Substitutions in a minibinder for an NmrA family protein

The starting design was a 64-residue minibinder with three strands and a helix, and it had no reliably predicted place on its target, an NmrA family NAD(P)-binding protein from Myxococcota. Every structure and binding effect here came from computation rather than experiment.

Target sequence: MLDPAGFVDGRRLLTVIRTDRPIALIAPEDIGKSAAAAIHDPATFNGVTLQLAGDLLTLPQIADILSRLDGKEYVVQSGTVEEAVAAGLHPGVARGLTYMNVAPVLARPELARSYGLSLMSFETWARQRRGLT

Starting binder: MIELYIATIEIEYKNISKLVDKETIKEIKKYLKENFKKYGAEIKELIIELKGNDLYIKIKFIKF

The predicted pose of the binder on its target:
């Protein structure tokens, strides 16, 4: 799950991930729910790799949700490895993150529904952590 | 007669390793243990790994 502690300088997320790249998100509670399905039908799930997500969002979409919920501006600062490192991102982290710009996005929320799973959206998760309904 | 189901569940979450810290891993482990206990399954092996940018979970369990 996206952790605001990943934002540099408070409400700013410093990254090399392109702003048009979707990110697959799942809450820790929903990981447990997915395991429960496998417990009830081990023959079906034995040896199966589950690629589940509750939500699929770009970094600006995530920032917009957080901004609305907190009444504060969350900003995505995306640039090249060189630009991000100059702005304070660890060089090893910056280079590792470039993979996310070319990796295929395999996890999809509709796959969870095909297993009968109702996984929470990022906004639902964020509201719960803030004590909101 | 006790009926035993030995199964391995693999769960993979792409591109989340930067967002997963040790406290998040503890939370995941808590929810996994709660569900296995709730539904009467015994965990024999639990592996939670950050593989590059991915979170990988492997669970070997017995269900009675």
């Amino acid at each position: 799950m996206l952790d605001p502690a990943g934002f540099v300088d408070g409400r700013r997320l410093l990254t090399v991930i392109r702003t048009d790249r979707p990110i697959a998100l799942i809450a820790p509670e929903d990981i447990g729910k997915s395991a429960a399905a496998a417990i009830h039908d081990p023959a079906t799930f034995n040896g199966v790799t589950l690629q589940l997500a509750g939500d699929l969002l770009t970094l600006p979409q995530i920032a917009d949700i957080l901004s609305r919920l907190d009444g504060k501006e969350y900003v995505v600062q995306s640039g090249t490895v060189e630009e991000a490192v100059a702005a304070g991102l660890h060089p090893g982290v910056a280079r590792g993150l470039t993979y996310m710009n070319v990796a295929p996005v395999l996890a999809r929320p509709e796959l969870a529904r095909s297993y009968g799973l109702s996984l929470m959206s990022f906004e639902t998760w964020a509201r719960q952590r803030r004590g909101l309904t | 007669m006790i009926e035993l189901y030995i199964a391995t569940i693999e769960i993979e979450y792409k591109n989340i390793s930067k967002l997963v810290d040790k406290e998040t891993i503890k939370e995941i482990k808590k929810y996994l243990k709660e569900n296995f206990k709730k539904y009467g399954a015994e965990i024999k092996e639990l592996i939670i790994e950050l593989k590059g940018n991915d979170l990988y979970i492997k669970i070997k369990f017995i269900k009675f």

Each step made substitutions in the working design, the best binder so far, and was compared with it.

The first step was I9M + Y13F, in the first strand, where neither residue had known contacts. The binder was predicted to bind about equally well, and the start was kept. M9 met target A35 and A38, and F13 met target I26 and I31, but these nonpolar contacts brought no clear gain.

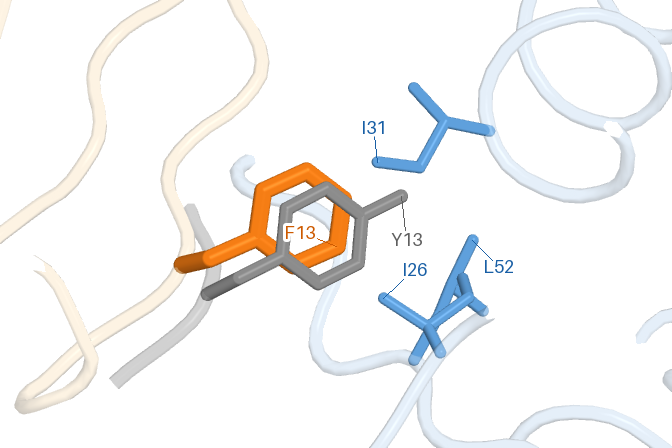
Y13F with target I26, I31 and L52, showing the old side chain in gray, the new in orange and the target's residues in blue. Only one of the repeated predictions is pictured each time, with dashes for its possible hydrogen bonds; a bond that most other predictions lack is treated as absent in the text.

With L32K + F61Q, at helix and third-strand positions with no established partners, the binder likely ranked below the working design. Both traded hydrophobic side chains for polar ones, but no dependable pose emerged to explain the result.

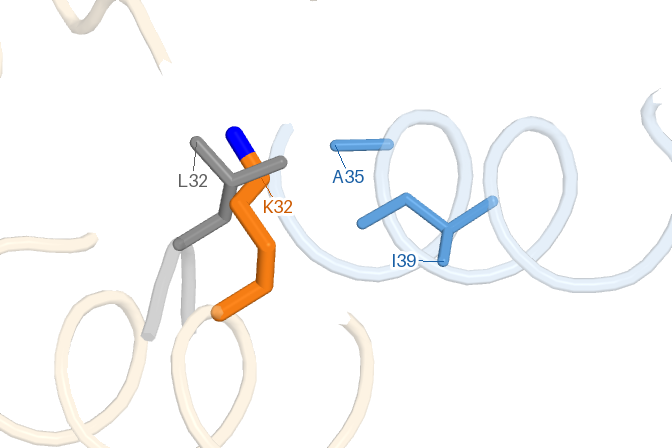
L32K with target A35 and I39, the old binder laid onto the new pose.

E12K + I28V + Y39H + N53H changed the first strand, the helix and a loop, again without known contacts. The prediction suggested little change in affinity. Placement remained uncertain, and the start stayed.

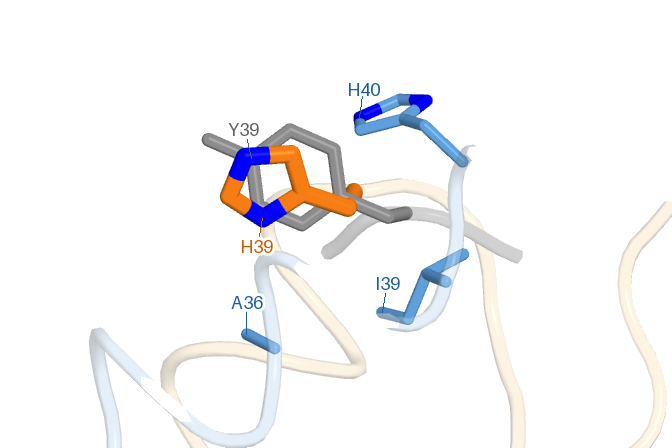
Y39H with target A36, I39 and H40.

E10M + Y39H + F61M, also at positions with no assigned partners, was predicted to bind worse. No reliable contacts appeared to say why.

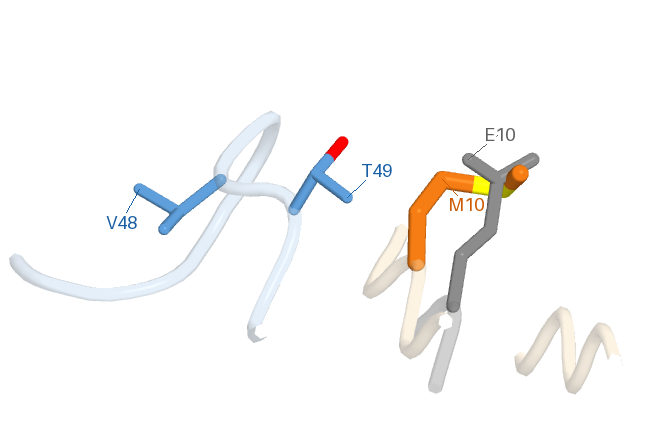
E10M with target V48 and T49.

K18Y + L19Y + I28L + K63V put two tyrosines in a loop and altered the helix and third strand of the still unplaced binder. It likely ranked below the working design, with no settled pose to interpret.

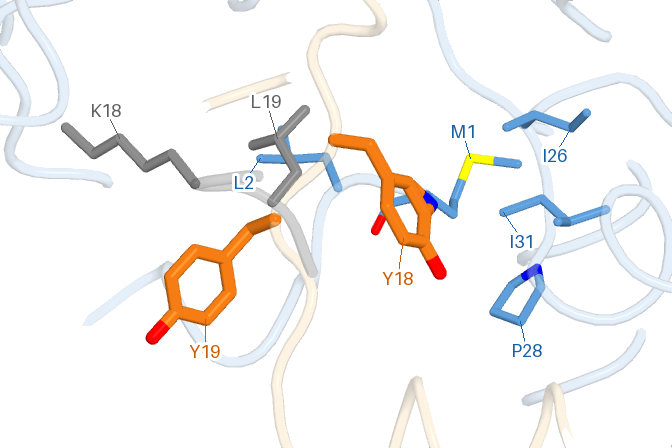
K18Y + L19Y with target M1, L2, I26, P28 and I31, the old binder laid onto the new pose.

Y13L + F61V swapped two aromatic strand residues, their partners still unknown, for aliphatic ones. Computed affinity looked about the same. The pose stayed unresolved, and the start was retained.

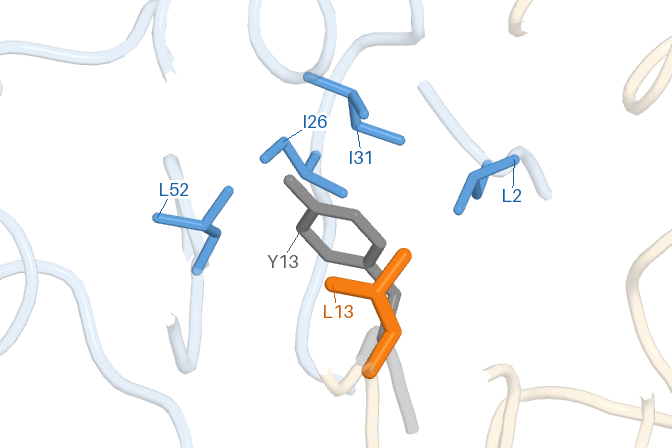
Y13L with target L2, I26, I31 and L52.

I11M + Y13F changed two first-strand residues that had no defined contacts. The binder was predicted to bind better and became the working design. It now had a credible pose, with M11 against target I31 and L50, and F13 against target I26 and I31. Flexible methionine and a ring without a hydroxyl plausibly suited this greasy patch. Since Y13F had brought no gain alongside I9M, its partner probably mattered.

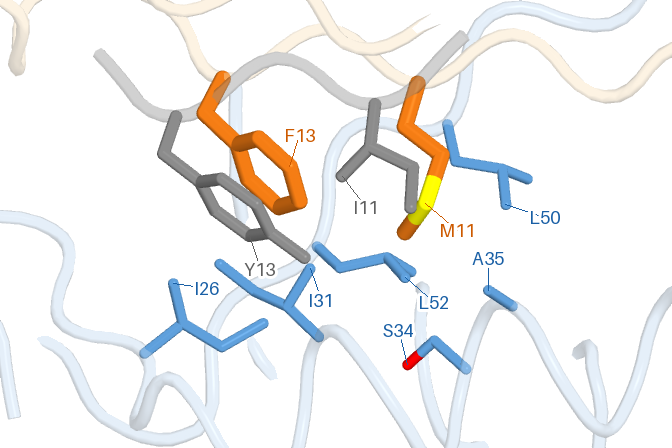
I11M + Y13F with target I26, I31, S34, A35, L50 and L52.

L19I + L32Y came next. Loop residue L19 had grazed target D3, I23 and M100, and helix residue L32 had grazed target I31, G32 and A35. The variant likely ranked lower as a binder, and its placement became uncertain. Tyrosine may have been too bulky so near the target's helix.

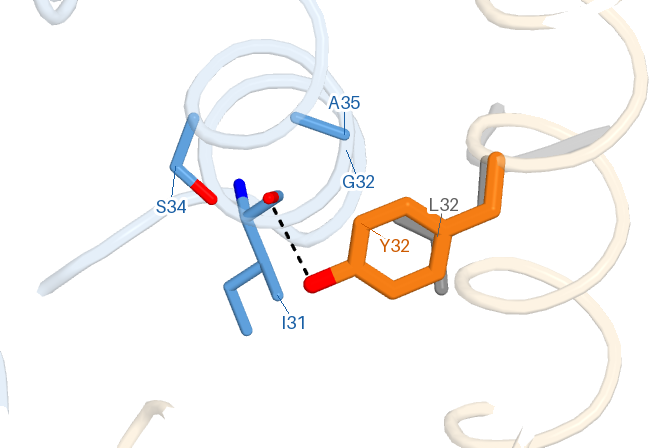
L32Y with target I31, G32, S34 and A35.

Before E27D + I28N + F61W, the binder's E27 had touched target P28 and formed a salt bridge with target R129. I28 had rested on target P28 and I31, and F61 on target I39. The prediction pointed to an affinity loss, with no trustworthy pose. Shorter aspartate might have missed the arginine, and polar asparagine might have suited the hydrophobic surface poorly.

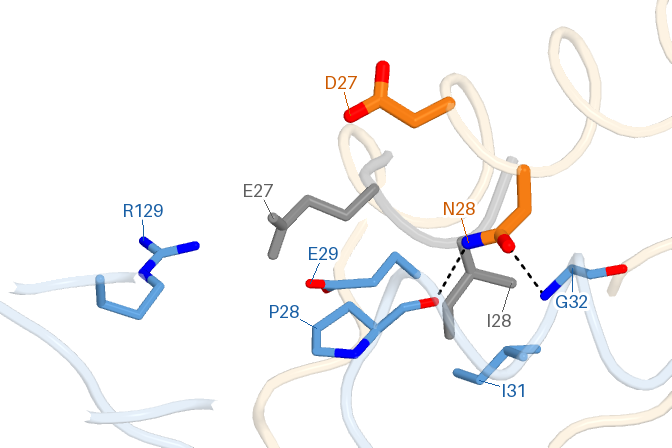
E27D + I28N with target P28, I31 and R129.

L32H + A41L changed the leucine near target I31, G32 and A35, and a second-strand alanine touching target I39. Binding was predicted to be far worse, and the pose became unreliable. Polarity at 32 or crowding at 41 could have been responsible.

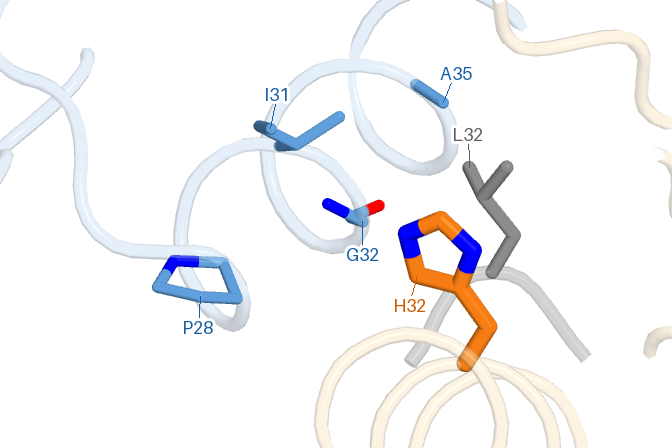
L32H with target P28, I31, G32 and A35.

M11I + F36L removed the methionine touching target I31 and L50, and a helix phenylalanine touching target A35 and I39. The binder likely ranked below the working design and could no longer be placed. Either change could have thinned the hydrophobic contact.

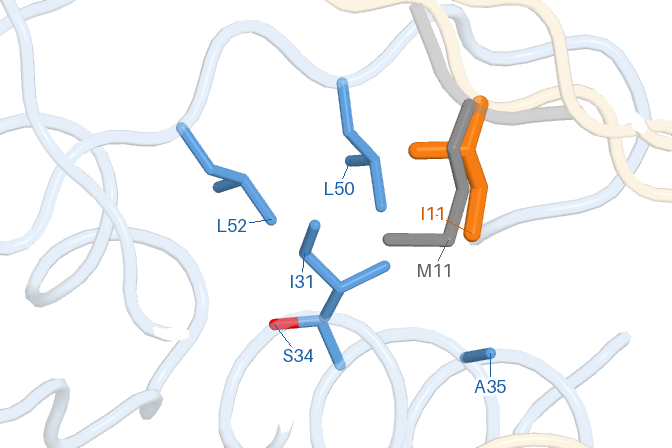
M11I with target I31, S34, A35, L50 and L52.

Y5R + E10Y + I16V + F61L reached widely. The binder's Y5, I16 and F61 had touched target P42, L2 and I39 respectively, while E10 had brushed target V48, T49 and L50. A large affinity loss was predicted. No firm pose remained to separate the effects.

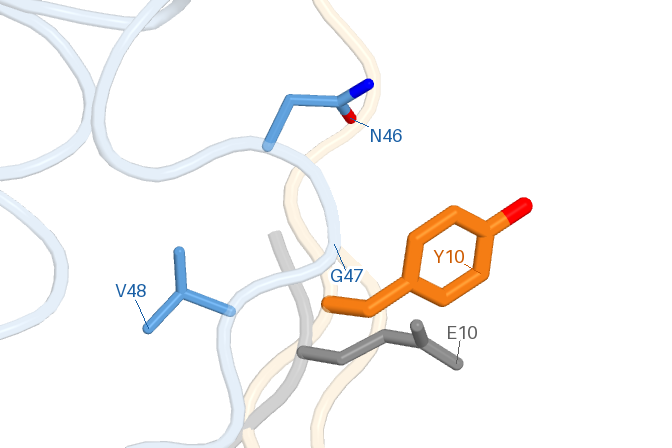
E10Y with target N46, G47 and V48.

M11I + N35D again took methionine away from target I31 and L50, and changed a helix asparagine lying against target G32 and A36. The binder was expected to bind far worse, and its pose was unresolved. Both setbacks with M11I hinted that branched isoleucine fitted less well, though it was never tested alone.

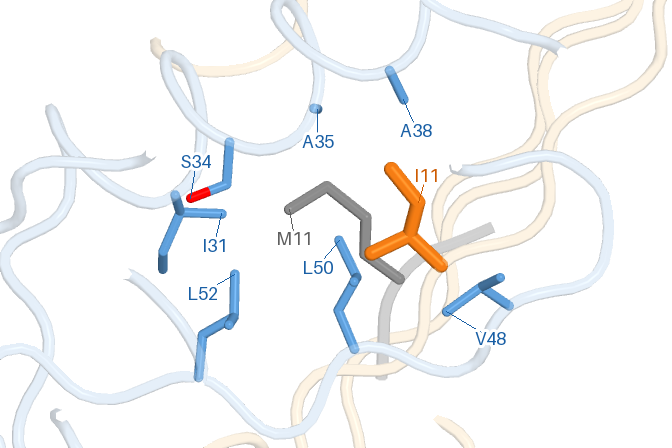
M11I with target I31, S34, A35, A38, L50 and L52.

N15D + K18H altered the loop after the first strand. The binder's N15 had touched target Y99 and A103 and hydrogen-bonded to the backbone of target P104, while K18 had lain against target G96 and L97. The variant likely ranked higher as a binder and became the working design. D15 only brushed target P104, but H18 touched target M100 and hydrogen-bonded to target Y99 and the backbone of target A24. Histidine's ability to donate and accept hydrogen bonds may have anchored the loop. The pose also shifted, taking M11 off target I31 and L50 and bringing I9 to target P42 and N46.

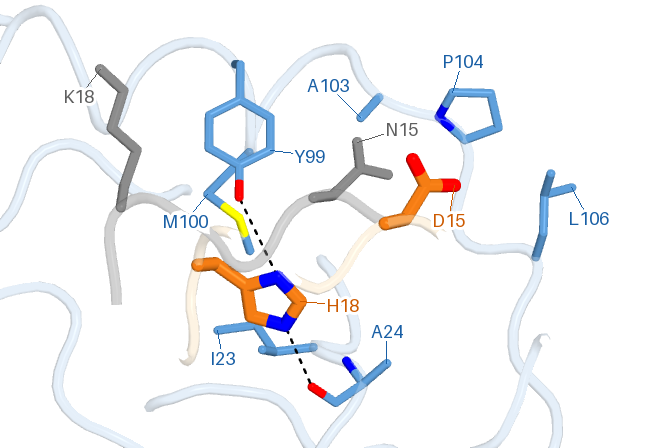
N15D + K18H with target A24, Y99, M100, A103 and P104.

E12K + L32I + F61Y followed. The binder's E12 had paired backbone to backbone with target V48 and L50, L32 had touched target G32 and A35, and F61 target I39. A large affinity gain was predicted, and all three were carried forward. Those contacts persisted, while K12 added target T49 and the binder's Y39 reached target A36. Lysine's long chain may have helped by lying across the threonine, but such modest changes did not fully explain the gain.

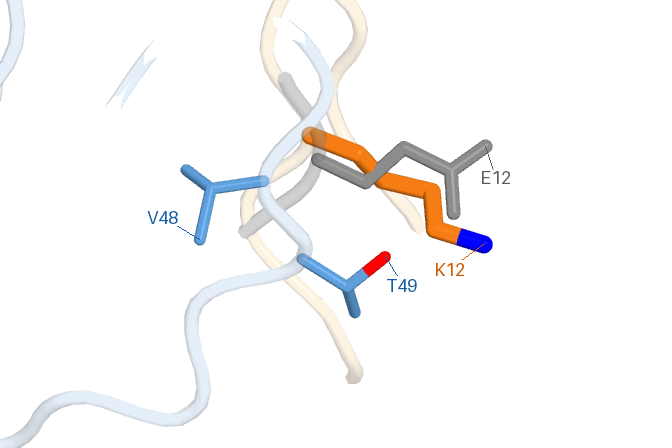
E12K with target V48 and T49.

S17P + N35E replaced a loop serine hydrogen-bonded to target Y99 and the asparagine now against target K33 and A36. Binding was predicted to be far worse. E35 kept those neighbors and added target G32, while P17 touched target P4 instead of Y99. The binder's I16 left target I26 and I31, and H18 lost its bond to target A24. Proline, rigid and unable to donate a hydrogen bond, probably disturbed the loop.

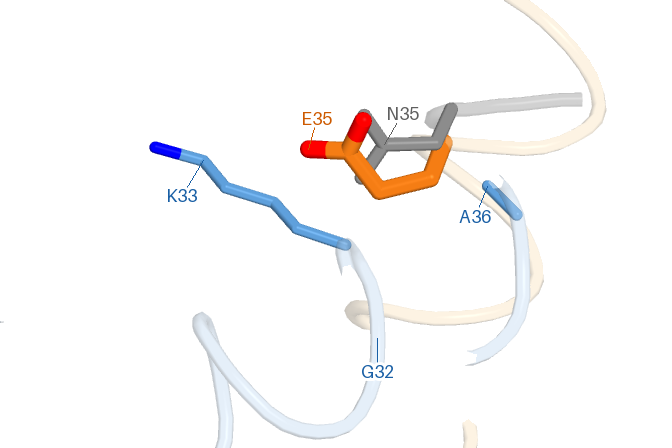
N35E with target G32, K33 and A36.

I9T + S17P changed the isoleucine touching target A38, P42 and N46, and the serine bonded to target Y99. The binder likely ranked below the working design. T9 kept only target A38, and P17 skimmed target I23, A24 and M100. Although D15 gained hydrogen bonds, I16 and H18 lost the same contacts as before, again suggesting proline as the cause.

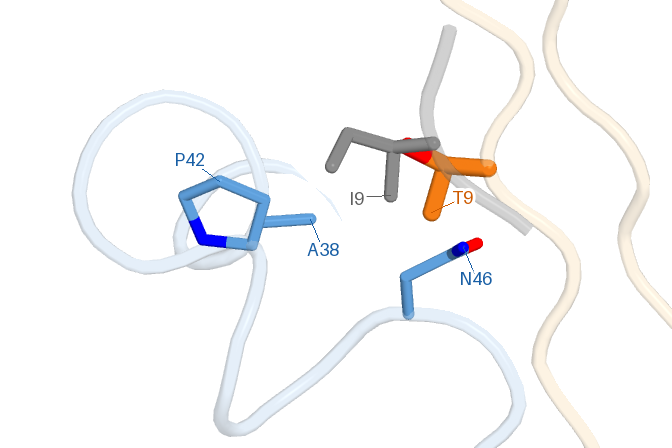
I9T with target A38, P42 and N46.

I9T + V20L + D21S + N35E revisited I9, against target A38, P42 and N46, and N35, against target K33 and A36. Loop residues V20 and D21 had no lasting target contact. The prediction indicated an affinity gain, and this became the working design. T9 touched target A38 and hydrogen-bonded to target N46, D15 bonded to target Q51, and L20 and S21 stayed off the interface. E35 kept its neighbors, its charge perhaps suiting target K33. No single substitution could take the credit, but I9T and N35E looked acceptable with S17 intact.

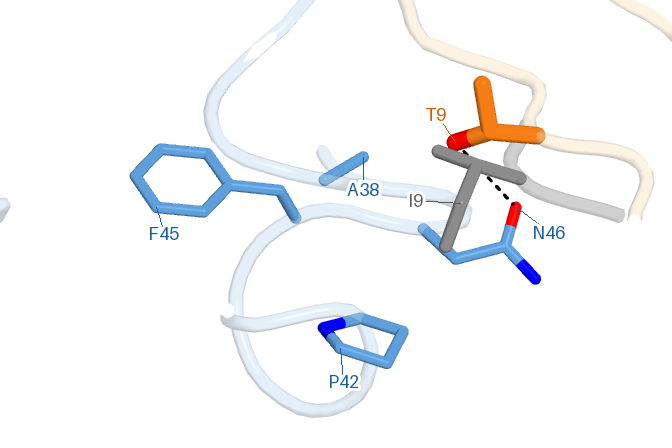
I9T with target A38, P42, F45 and N46.

S17P + Y39K replaced the serine bonded to target Y99 and a helix tyrosine resting on target I39 and H40. The binder was predicted to bind far worse. K39 kept both contacts and added target A36, whereas P17 had no steady partner. D15 lost target Q51, and I16 again left target I26 and I31, so loop distortion was the likelier explanation.

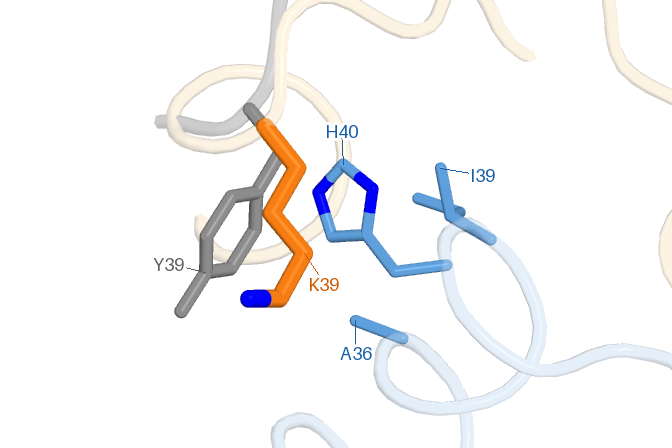
Y39K with target A36, I39 and H40.

The best design was therefore the one made by I9T + V20L + D21S + N35E, on top of I11M + Y13F, N15D + K18H and E12K + L32I + F61Y. It was predicted to bind far better than the start, with a confidently modelled interface.

Final binder: MIELYIATTEMKFKDISHLLSKETIKEIKKYIKEEFKKYGAEIKELIIELKGNDLYIKIKYIKF

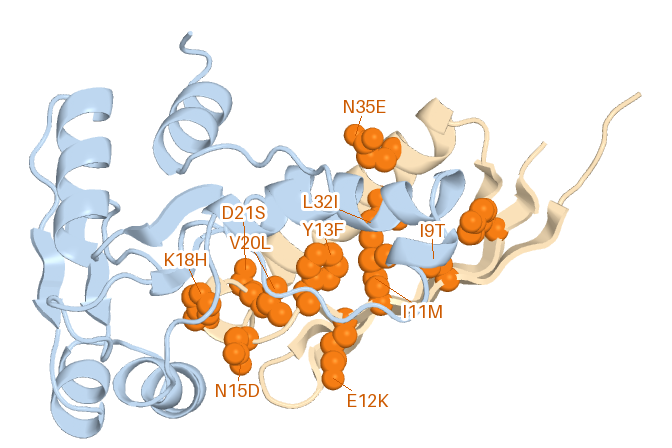
The final complex, with the target pale blue, the binder pale orange and side chains that differ from the start as orange spheres.

For this target, the predictions favored a binder strand hydrogen-bonded along target N46 to L50, with threonine at 9 for target N46 and lysine at 12 over target T49. They favored hydrophobic side chains beside it: M11 against target A35 and F45, F13 against target I31 and L50, and I16 against target I26 and I31. In the loop, they favored hydrogen bonders, with D15 reaching target Q51, and S17 and H18 holding target Y99.

On the binder's helix, the favored arrangement paired E27 with target R129, set aliphatic I28 and I32 against target P28, I31 and A35, and gathered aromatic F36 and Y39, with the third strand's Y61, around target I39. The predictions argued most consistently against proline at binder position 17, and more tentatively against isoleucine at 11 and polar or bulky residues at 32, although none of these was tested alone.